The target is a methyltransferase from Pseudonocardia, and the chain used here may be only one domain of it. Enzymes of this kind transfer methyl groups onto other molecules.

Target sequence: MLLAALPREHYRLGAEPGCGPGALTRELAGRCRRLVASDVVAEAVAATTAATAGSPGTEVHRSDVDDAAAVPDGADLVVLCDVLHHLLPARIDAVLDRVAGSVPAGGDVVVAHRLQWPAEAPTDARAVHRRVCGDDRFTTVVEHVDDDLLLHVVRRR

The binder is a 67-residue miniprotein. It starts as follows.

Starting design: NNIVRFRVTLPPSPGRTRFRQRFASGLTIVARPNERGEVELDVEIRDGSPALRALAERAIEDIAPAL

Predicted structure:
């Protein structure tokens, strides 16, 4: 469903902090000339590396989501799928500041969260999306709504 | 006014069959199941431009396997 919401068919440099086992990473690799995926969990990095072995433009490394290495300078696509609702608001703001500094004007940021999971998340997914869409460094260009998924694409001003 | 509207019917799906996608550039897709369990996509393109038609085609192609 996330690929269907992308406003562009191809991106030059994508970043996927919090890539997990790499199911989405494999799909994004076909839409990006280069893709940098990361996760704090070593097993996730290993799984994603294996899942993208046929994709020479994909790099996978161990990183925290708010680390400089998670979003390379000049990334024209950043994908934050099931990531921000795990963070307290101050860390969400730090990630958004990093993204705003790294993504050039006209670049896209995807924020996507499952609405029913996890029940114990520190930050409500709808509140996360309001914070991102209300950030005046970005303009909202795509909205996807269903019972289980909230997704926005915001574009760097 | 060059609004283009059409419907695409996709095979039944056990997954996500009811949603709305809206692109600020002028594409809206509304999905819902019909009585046979098929997924109907109601597509609206604000001006029917080649760019919006291409976006709609790509979005539909990405939706179908994701259901």
């Amino acid at each position: 469903m996330l690929l269907a919401a992308l406003p562009r068919e191809h991106y030059r440099l994508g970043a996927e902090p919090g890539c997990g086992p790499g199911a989405l990473t494999r799909e994004l690799a076909g839409r990006c000339r280069r893709l940098v995926a990361s996760d704090v969990v070593a097993e996730a990095v290993a799984a994603t590396t294996a899942a993208t072995a046929g994709s020479p433009g994909t790099e996978v490394h161990r990183s925290d989501v708010d680390d400089a290495a998670a979003v390379p300078d000049g990334a024209d696509l950043v994908v934050l799928c099931d990531v921000l609702h795990h963070l307290l608001p101050a860390r969400i703001d730090a990630v958004l500041d990093r993204v705003a500094g790294s993504v050039p004007a006209g670049g896209d940021v995807v924020v996507a969260h499952r609405l029913q999971w996890p029940a114990e998340a520190p930050t409500d997914a709808r509140a996360v999306h309001r914070r991102v869409c209300g950030d005046d460094r970005f303009t909202t260009v795509v909205e996807h709504v269903d019972d289980d998924l909230l997704l926005h694409v915001v574009r760097r001003r | 006014n060059n609004i283009v509207r059409f419907r695409v019917t996709l095979p039944p799906s056990p997954g996500r069959t009811r949603f709305r996608q809206r692109f600020a550039s002028g594409l809206t897709i509304v999905a819902r199941p019909n009585e046979r369990g098929e997924v109907e996509l109601d597509v609206e393109i604000r001006d029917g431009s080649p760019a919006l038609r291409a976006l709609a085609e790509r979005a539909i192609e990405d939706i179908a396997p994701a259901l």

Everything below, the structures as well as the verdicts on binding, comes out of structure prediction; nobody has measured any of it.

In the starting model, the binder meets the target with two elements. Its second strand lies along a target strand running from T140 to D146. Backbone hydrogen bonds hold the two together: the binder's R20 pairs with the target's V145, R22 with E143, and A24, just past the strand, with V141. Between these, F19 rests against the target's M1, H144 and D146, Q21 hydrogen-bonds to H144, and F23 sits among A5, P7 and V142. R16, in the loop before the strand, makes a salt bridge with the target's D146, and R20 makes one with E143.

The second element is the binder's first helix, which covers the start of the target chain. L55 touches the target's P7, R58 hydrogen-bonds to the backbone of L6 and P7, D62 forms a salt bridge with R31, and A66 touches M1. Each round below changes one or more binder residues in the best design so far.

With the substitution F19K, binding is predicted to weaken greatly. F19 is the strand residue lying against the target's M1, H144 and D146. With K19 the model no longer settles on a trustworthy pose, so there are no new contacts to read. A likely reason is the loss of the aromatic ring: lysine brings a positive charge that could suit D146, but that does not appear to make up for it. The starting design stays the best.

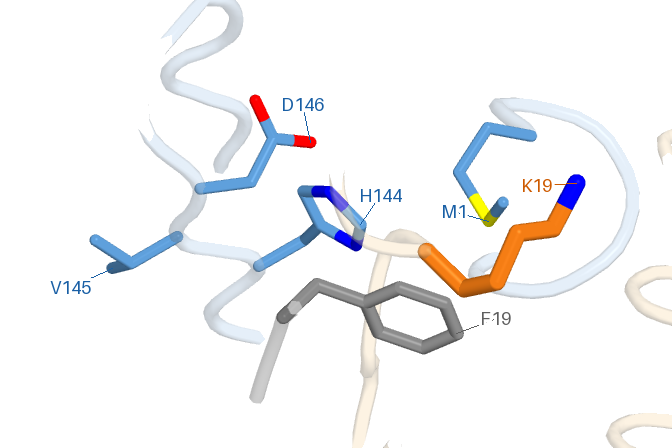
F19K laid onto the earlier design's pose, with the old side chain in gray, the new one in orange and the target's M1, H144, V145 and D146 in blue. Dashes in these pictures mark polar contacts in a single prediction; some don't hold up in repeat predictions, and the text doesn't count them.

The next variant, R16Y, R18L, A24V and R58Q together, probably binds the target much worse, according to the model. Before the change, R16 bridges to the target's D146, R18 only grazes that residue, A24 pairs with V141 through its backbone, and R58 reaches the backbone of L6 and P7. No reliable pose remains afterward. Three positive charges disappear at once, two of them near the acidic D146, which may contribute, but the round cannot say which substitution matters most. The starting design remains in place.

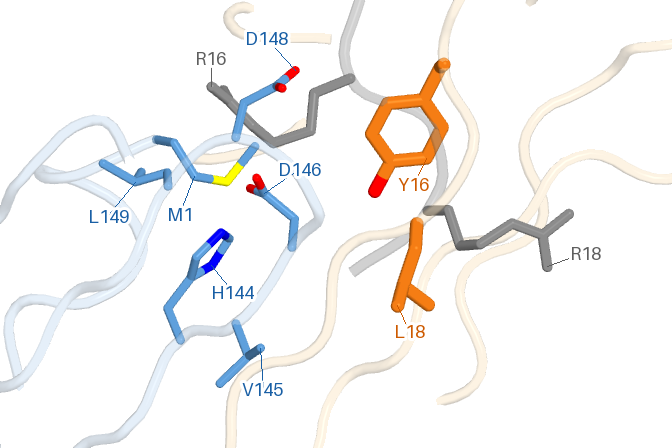
R16Y and R18L laid onto the earlier design's pose, near the target's M1, H144, V145, D146, D148 and L149.

Following F23L and R58H, the binder–target complex shows strongly impaired binding in the prediction. F23 fills a greasy patch made by the target's A5, P7 and V142, while R58 hydrogen-bonds to the backbone of L6 and P7 and lies against R8 and E9. The model finds no dependable arrangement for the pair of changes. Leucine is still hydrophobic but has no aromatic ring, and histidine is shorter than arginine; either could be the cause. The starting design is kept.

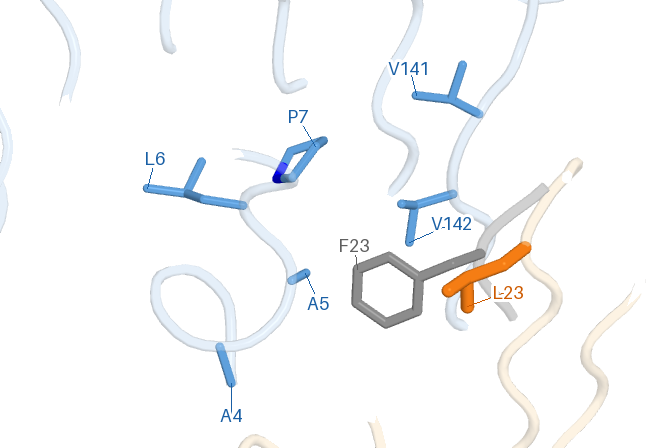
F23L beside the target's A4, A5, L6, P7, V141 and V142.

R16K — predicted call: no real difference. R16 touches the target's M1 and D146 and bridges to D146. K16 keeps the contact and the salt bridge with D146 and adds a bridge to D148, but loses M1; elsewhere, the binder's R58 loses its contact with R8. The likely reason for the tie is that lysine keeps the positive charge that faces these acidic residues. A tie does not displace the best design so far, so R16 stays.

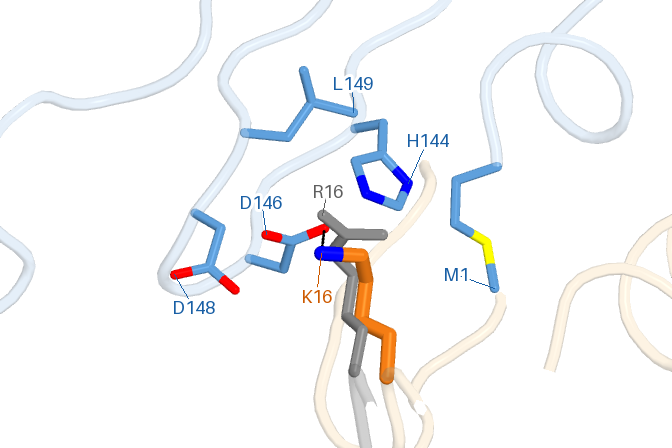
R16K beside the target's M1, H144, D146, D148 and L149.

As a variant of the running best, the combination R16T, F19W, F23L and D62E is predicted to be a much weaker binder of the target. It touches both elements of the interface: R16 and F19 near the target's D146, F23 on A5, P7 and V142, and D62 against L3 and A4 with its bridge to R31. The pose is lost. Tryptophan keeps an aromatic ring and glutamate keeps a negative charge, so the loss of charge at 16 or of the ring at 23 may weigh more, though the round cannot separate them. The starting design carries on.

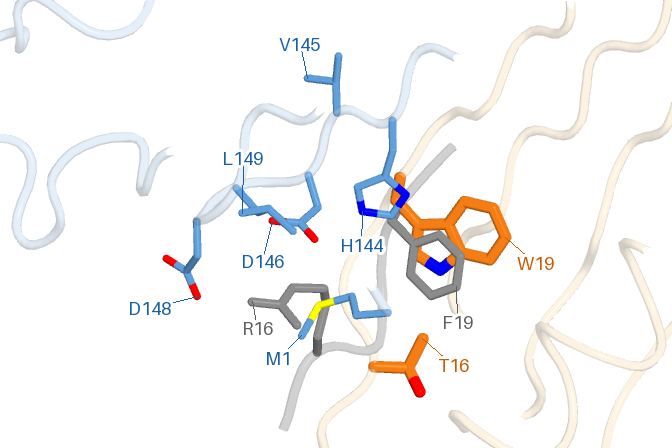
F19W and R16T beside the target's M1, H144, V145, D146, D148 and L149.

With R20E, Q21R, A24I and R58S, binding is expected to weaken by a large margin. R20 bridges to the target's E143, Q21 hydrogen-bonds to H144, A24 sits on V141, and R58 holds the backbone of L6 and P7. No confident placement survives. R20E puts a negative charge where a positive one faced E143, a plausible source of repulsion, but three other changes share the blame. The starting design is still the one to beat.

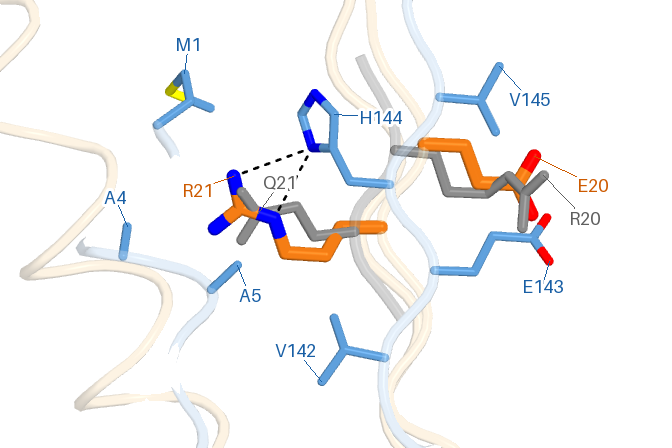
Q21R and R20E beside the target's M1, A4, A5, V142, E143, H144 and V145.

The R22I and F23H variant probably binds the target much worse, by the model's estimate. R22 pairs with the target's E143 through its backbone, and F23 occupies the patch of A5, P7 and V142. The prediction offers no pose to trust. Histidine is more polar than phenylalanine, which may suit that greasy patch poorly; the share owed to R22I is unknown. Neither substitution is carried forward.

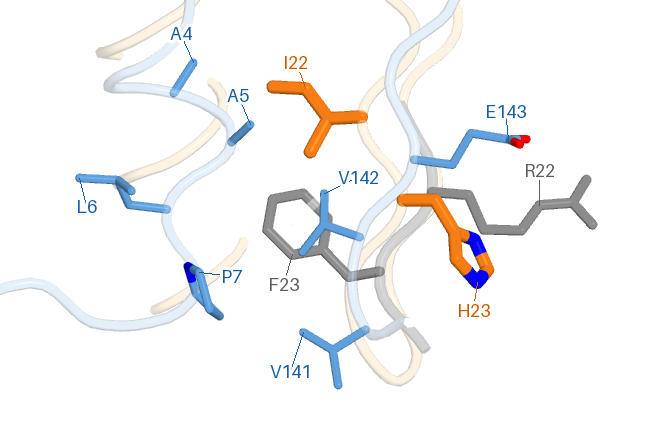
F23H and R22I laid onto the earlier design's pose, near the target's A4, A5, L6, P7, V141, V142 and E143.

Following R18H and F23V, the complex shows severely impaired binding in the model. R18 only brushes the target's D146, whereas F23 has real contacts with A5, P7 and V142. The pose dissolves here too. Valine is hydrophobic but much smaller than phenylalanine, so it may leave that patch underfilled, although R18H changes alongside it. The starting design stays.

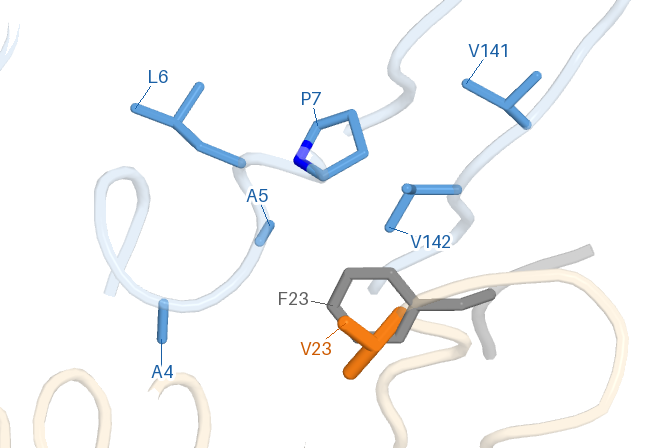
F23V laid onto the earlier design's pose, near the target's A4, A5, L6, P7, V141 and V142.

I63F — predicted call: much worse. I63, on the binder's helix, makes only light contact with the target's M1 and A4. F63 leaves the model without a firm pose. Since so little contact is at stake, the larger side chain may simply be too bulky here, but with no pose to inspect this is a guess. I63 is retained.

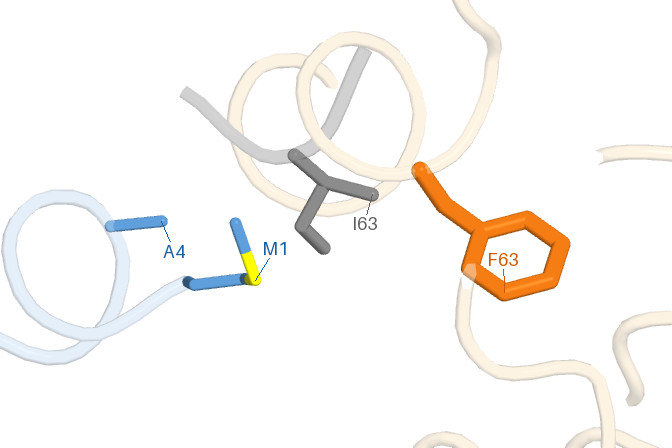
I63F beside the target's M1 and A4.

As a variant of the running best, R20E with E61R is predicted to be a stronger binder of the target. R20 gives up its salt bridge with the target's E143, while its backbone bond to V145 remains. On the helix, E61 has no steady contact, and R61 just reaches the target's E9. Opposite charges at 61 and E9 could help a little, but the contacts do not really explain the gain, especially as E20 now sits near another acid. Both substitutions are carried forward in the new best design.

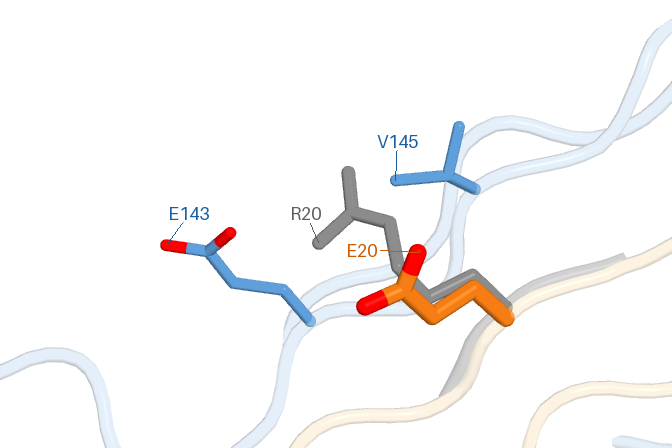
R20E beside the target's E143 and V145.

With R18N, F23W, A24K and D62G, binding is predicted to weaken plainly. W23 touches the target's A5, L6, P7 and V142, more than F23 did, and K24 keeps its V141 pairing while adding a hydrogen bond to T139. N18 grazes D146 and D147. But G62 loses the salt bridge with R31 and the contact with L3, and the binder's L55 and R58 lose P7 and R8. The losses along the helix plausibly outweigh the gains on the strand, with no single culprit isolated. The round-before design, with E20 and R61, stays the best.

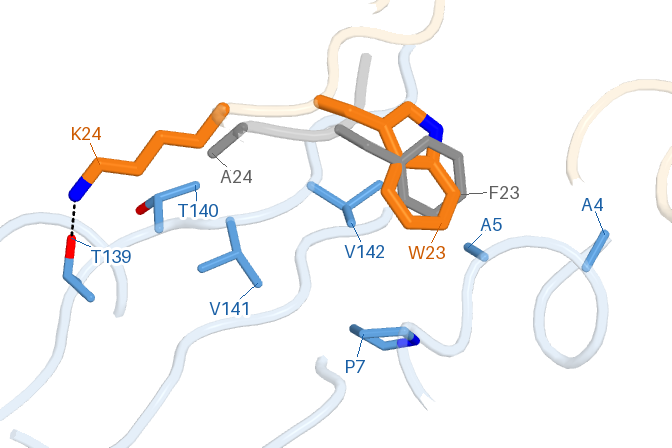
F23W and A24K beside the target's A4, A5, P7, T139, T140, V141 and V142.

The variant with F19Y, R22E, R58H and I63Q probably binds the target much worse, the model suggests. In the best design so far, F19 lies on the target's M1, H144 and D146, R22 bridges to E143, R58 holds the backbone of L6 and P7, and I63 grazes M1 and A4. The new model has no credible pose. R22E sets a negative charge facing E143, so repulsion is one candidate among four changes. The best design is unchanged.

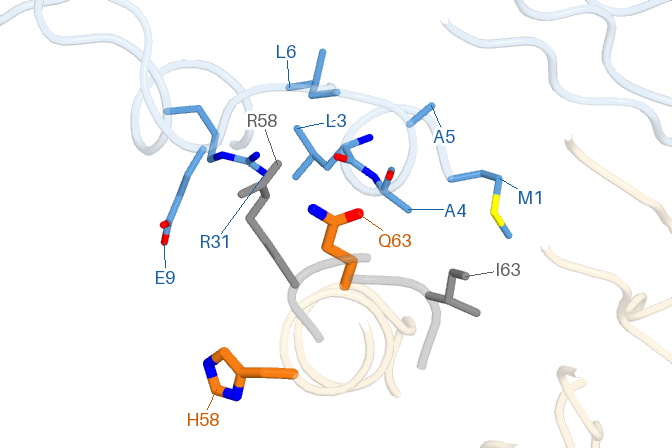
R58H and I63Q laid onto the earlier design's pose, near the target's M1, L3, A4, A5, L6, E9 and R31.

Following Q21M, the binder–target complex shows improved binding in the prediction. Q21 hydrogen-bonds to the target's H144 and rests on it. M21 gives up that hydrogen bond but lies against M1, A4, A5 and H144, while the binder's L55 loses P7. This is a single substitution, so the gain belongs to it: a hydrophobic side chain probably suits the neighboring methionine and alanines better than a polar one. M21 joins the best design.

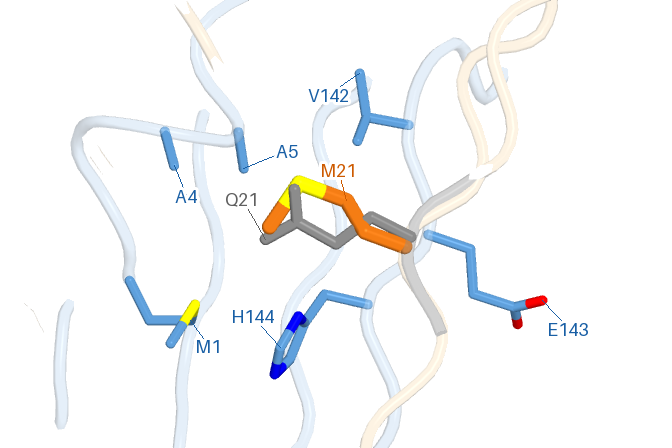
Q21M beside the target's M1, A4, A5, V142, E143 and H144.

E20R, V30D, I45L and R58K — predicted call: better. R20 restores the original arginine and keeps the backbone bond to the target's V145. Positions 30 and 45 have no steady target contact before or after. K58 hydrogen-bonds to the backbone of L3, A4 and L6 and still touches E9, though it loses R8 and, like arginine, sits close to the positively charged R31. L55 regains P7, while R16 loses M1. The wider reach of K58 into the target's backbone may help, but the four changes are not separated. All four are carried forward.

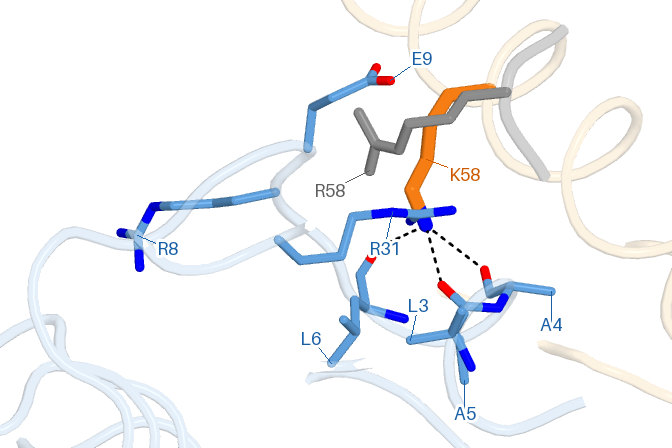
R58K beside the target's L3, A4, A5, L6, R8, E9 and R31.

As a variant of the running best, R18K, A24I, K58M and R61E together make a much weaker binder, by prediction. K18 and I24 keep essentially the contacts of the residues they replace. The helix changes more: M58 loses every hydrogen bond to the target's backbone and keeps only E9, and E61 loses the salt bridge that R61 now makes with E9. Removing two positive charges beside an acidic residue is a reasonable explanation, though not an isolated one. K58 and R61 stay.

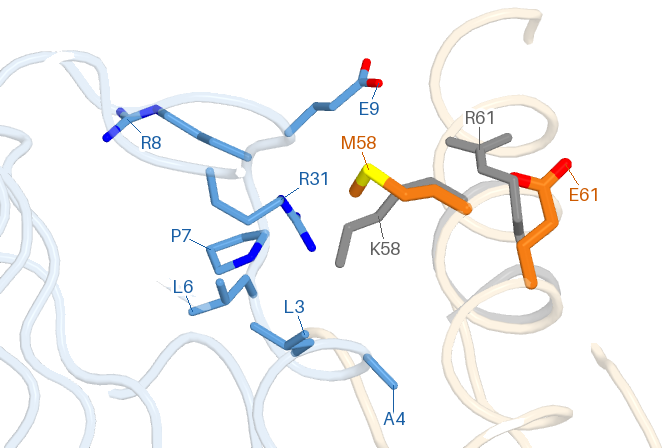
K58M and R61E beside the target's L3, A4, L6, P7, R8, E9 and R31.

With R16F, R20I, K58E and D62E, binding is predicted to weaken plainly. F16 loses the target's D146, while I20 keeps its backbone bond to V145 and E62 keeps both its bridge to R31 and its contacts with L3 and A4. E58 gains a bridge to R31 but loses its backbone hydrogen bonds and faces the like-charged E9; the binder's R61 loses its bridge to E9. T17 gains a hydrogen bond to D147. The negative charge beside E9 is a likely burden, but the changes come as a set. The best design so far stands.

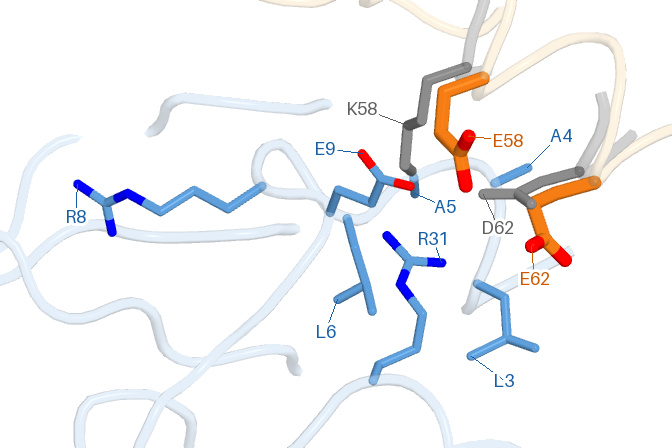
K58E and D62E beside the target's L3, A4, A5, L6, R8, E9 and R31.

The M21F and A66V variant probably binds the target much worse, as the model sees it. F21 keeps all of M21's contacts, with M1, A4, A5 and H144, and adds L151. V66 loses M1, and the binder's F19 lets go of H144 and D146. R16 trades D146 for M1, and R20 gains a backbone hydrogen bond to H144. Perhaps the bulkier ring at 21 disturbs its neighbor F19, but A66V could equally be involved. M21 and A66 remain.

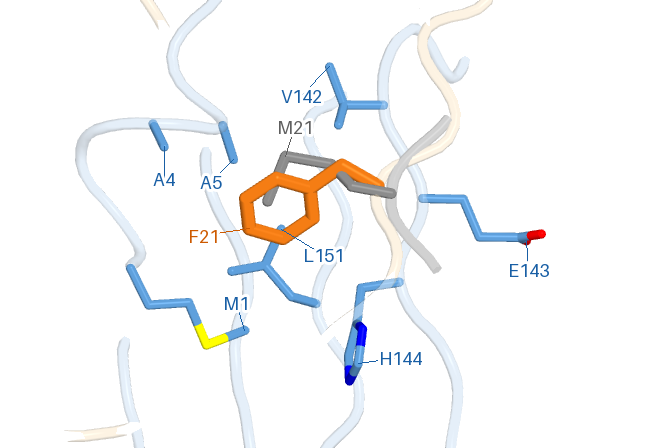
M21F beside the target's M1, A4, A5, V142, E143, H144 and L151.

Following D62T and I63K, the complex shows strongly impaired binding in the model. T62 loses the target's L3 and A4 and the salt bridge with R31. K63 gains a hydrogen bond to the backbone of A4, R16 touches M1, R22 bridges to E143, and A66 pairs with M1 through its backbone. Yet M21 loses A4, F23 loses A5 and L55 loses P7. Losing the negative charge opposite R31 probably hurts, although I63K may share responsibility. Neither substitution is kept.

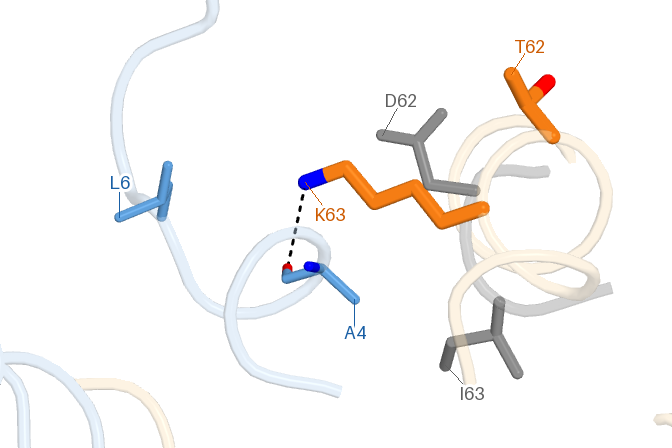
D62T and I63K, with the old binder laid onto the new pose, near the target's A4 and L6.

The overall best is therefore the design that gained R20, D30, L45 and K58 on top of M21 and R61. Compared with the start, it carries Q21M, V30D, I45L, R58K and E61R, and it is predicted to bind far better.

Final design: NNIVRFRVTLPPSPGRTRFRMRFASGLTIDARPNERGEVELDVELRDGSPALRALAEKAIRDIAPAL

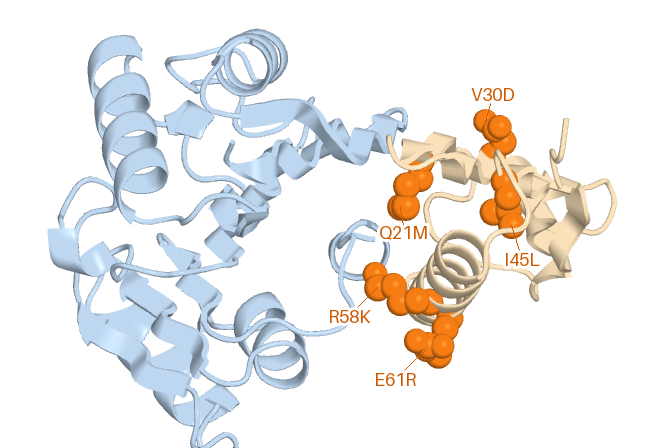
The whole final complex, with the target in pale blue, the binder in pale orange and the side chains that differ from the start as orange spheres.

What does this target want from a binder? The predictions favor a strand that pairs with the target's V141, E143 and V145 through its backbone, with hydrophobic side chains at 19, 21 and 23. Phenylalanine is the safest choice at 19: lysine alone is predicted to be very harmful, and tryptophan and tyrosine appear only in losing combinations. At 21, methionine is favored over glutamine on its own evidence, while phenylalanine fails only alongside A66V. At 23, every replacement tried, whether smaller, polar or larger, sits in a losing set, so keeping phenylalanine is prudent but not proven.

Charge matters around the edges. Position 16 favors a positive side chain near the target's D146, with arginine and lysine predicted equal. On the helix, lysine at 58 can reach the target's backbone near E9, and arginine at 61 can bridge to E9; both arrived in company, so their individual value is uncertain. An acid at 62 answers the target's R31, and the sets that remove it do poorly; aspartate is the safer pick, since glutamate keeps the contacts but has appeared only in losing sets. Position 63 should stay isoleucine, as phenylalanine alone is predicted to be very damaging.

The side chain at 20 is harder to read, because glutamate and then arginine each arrive with a gain; its backbone bond is the constant feature. Positions 30 and 45 do not touch the target steadily, so their contribution is unexplained. What the predictions advise against is putting a charge at 19, adding bulk at 63, or trading away the positive charge at 58 and the negative one at 62, with the last two cautions resting on combined changes.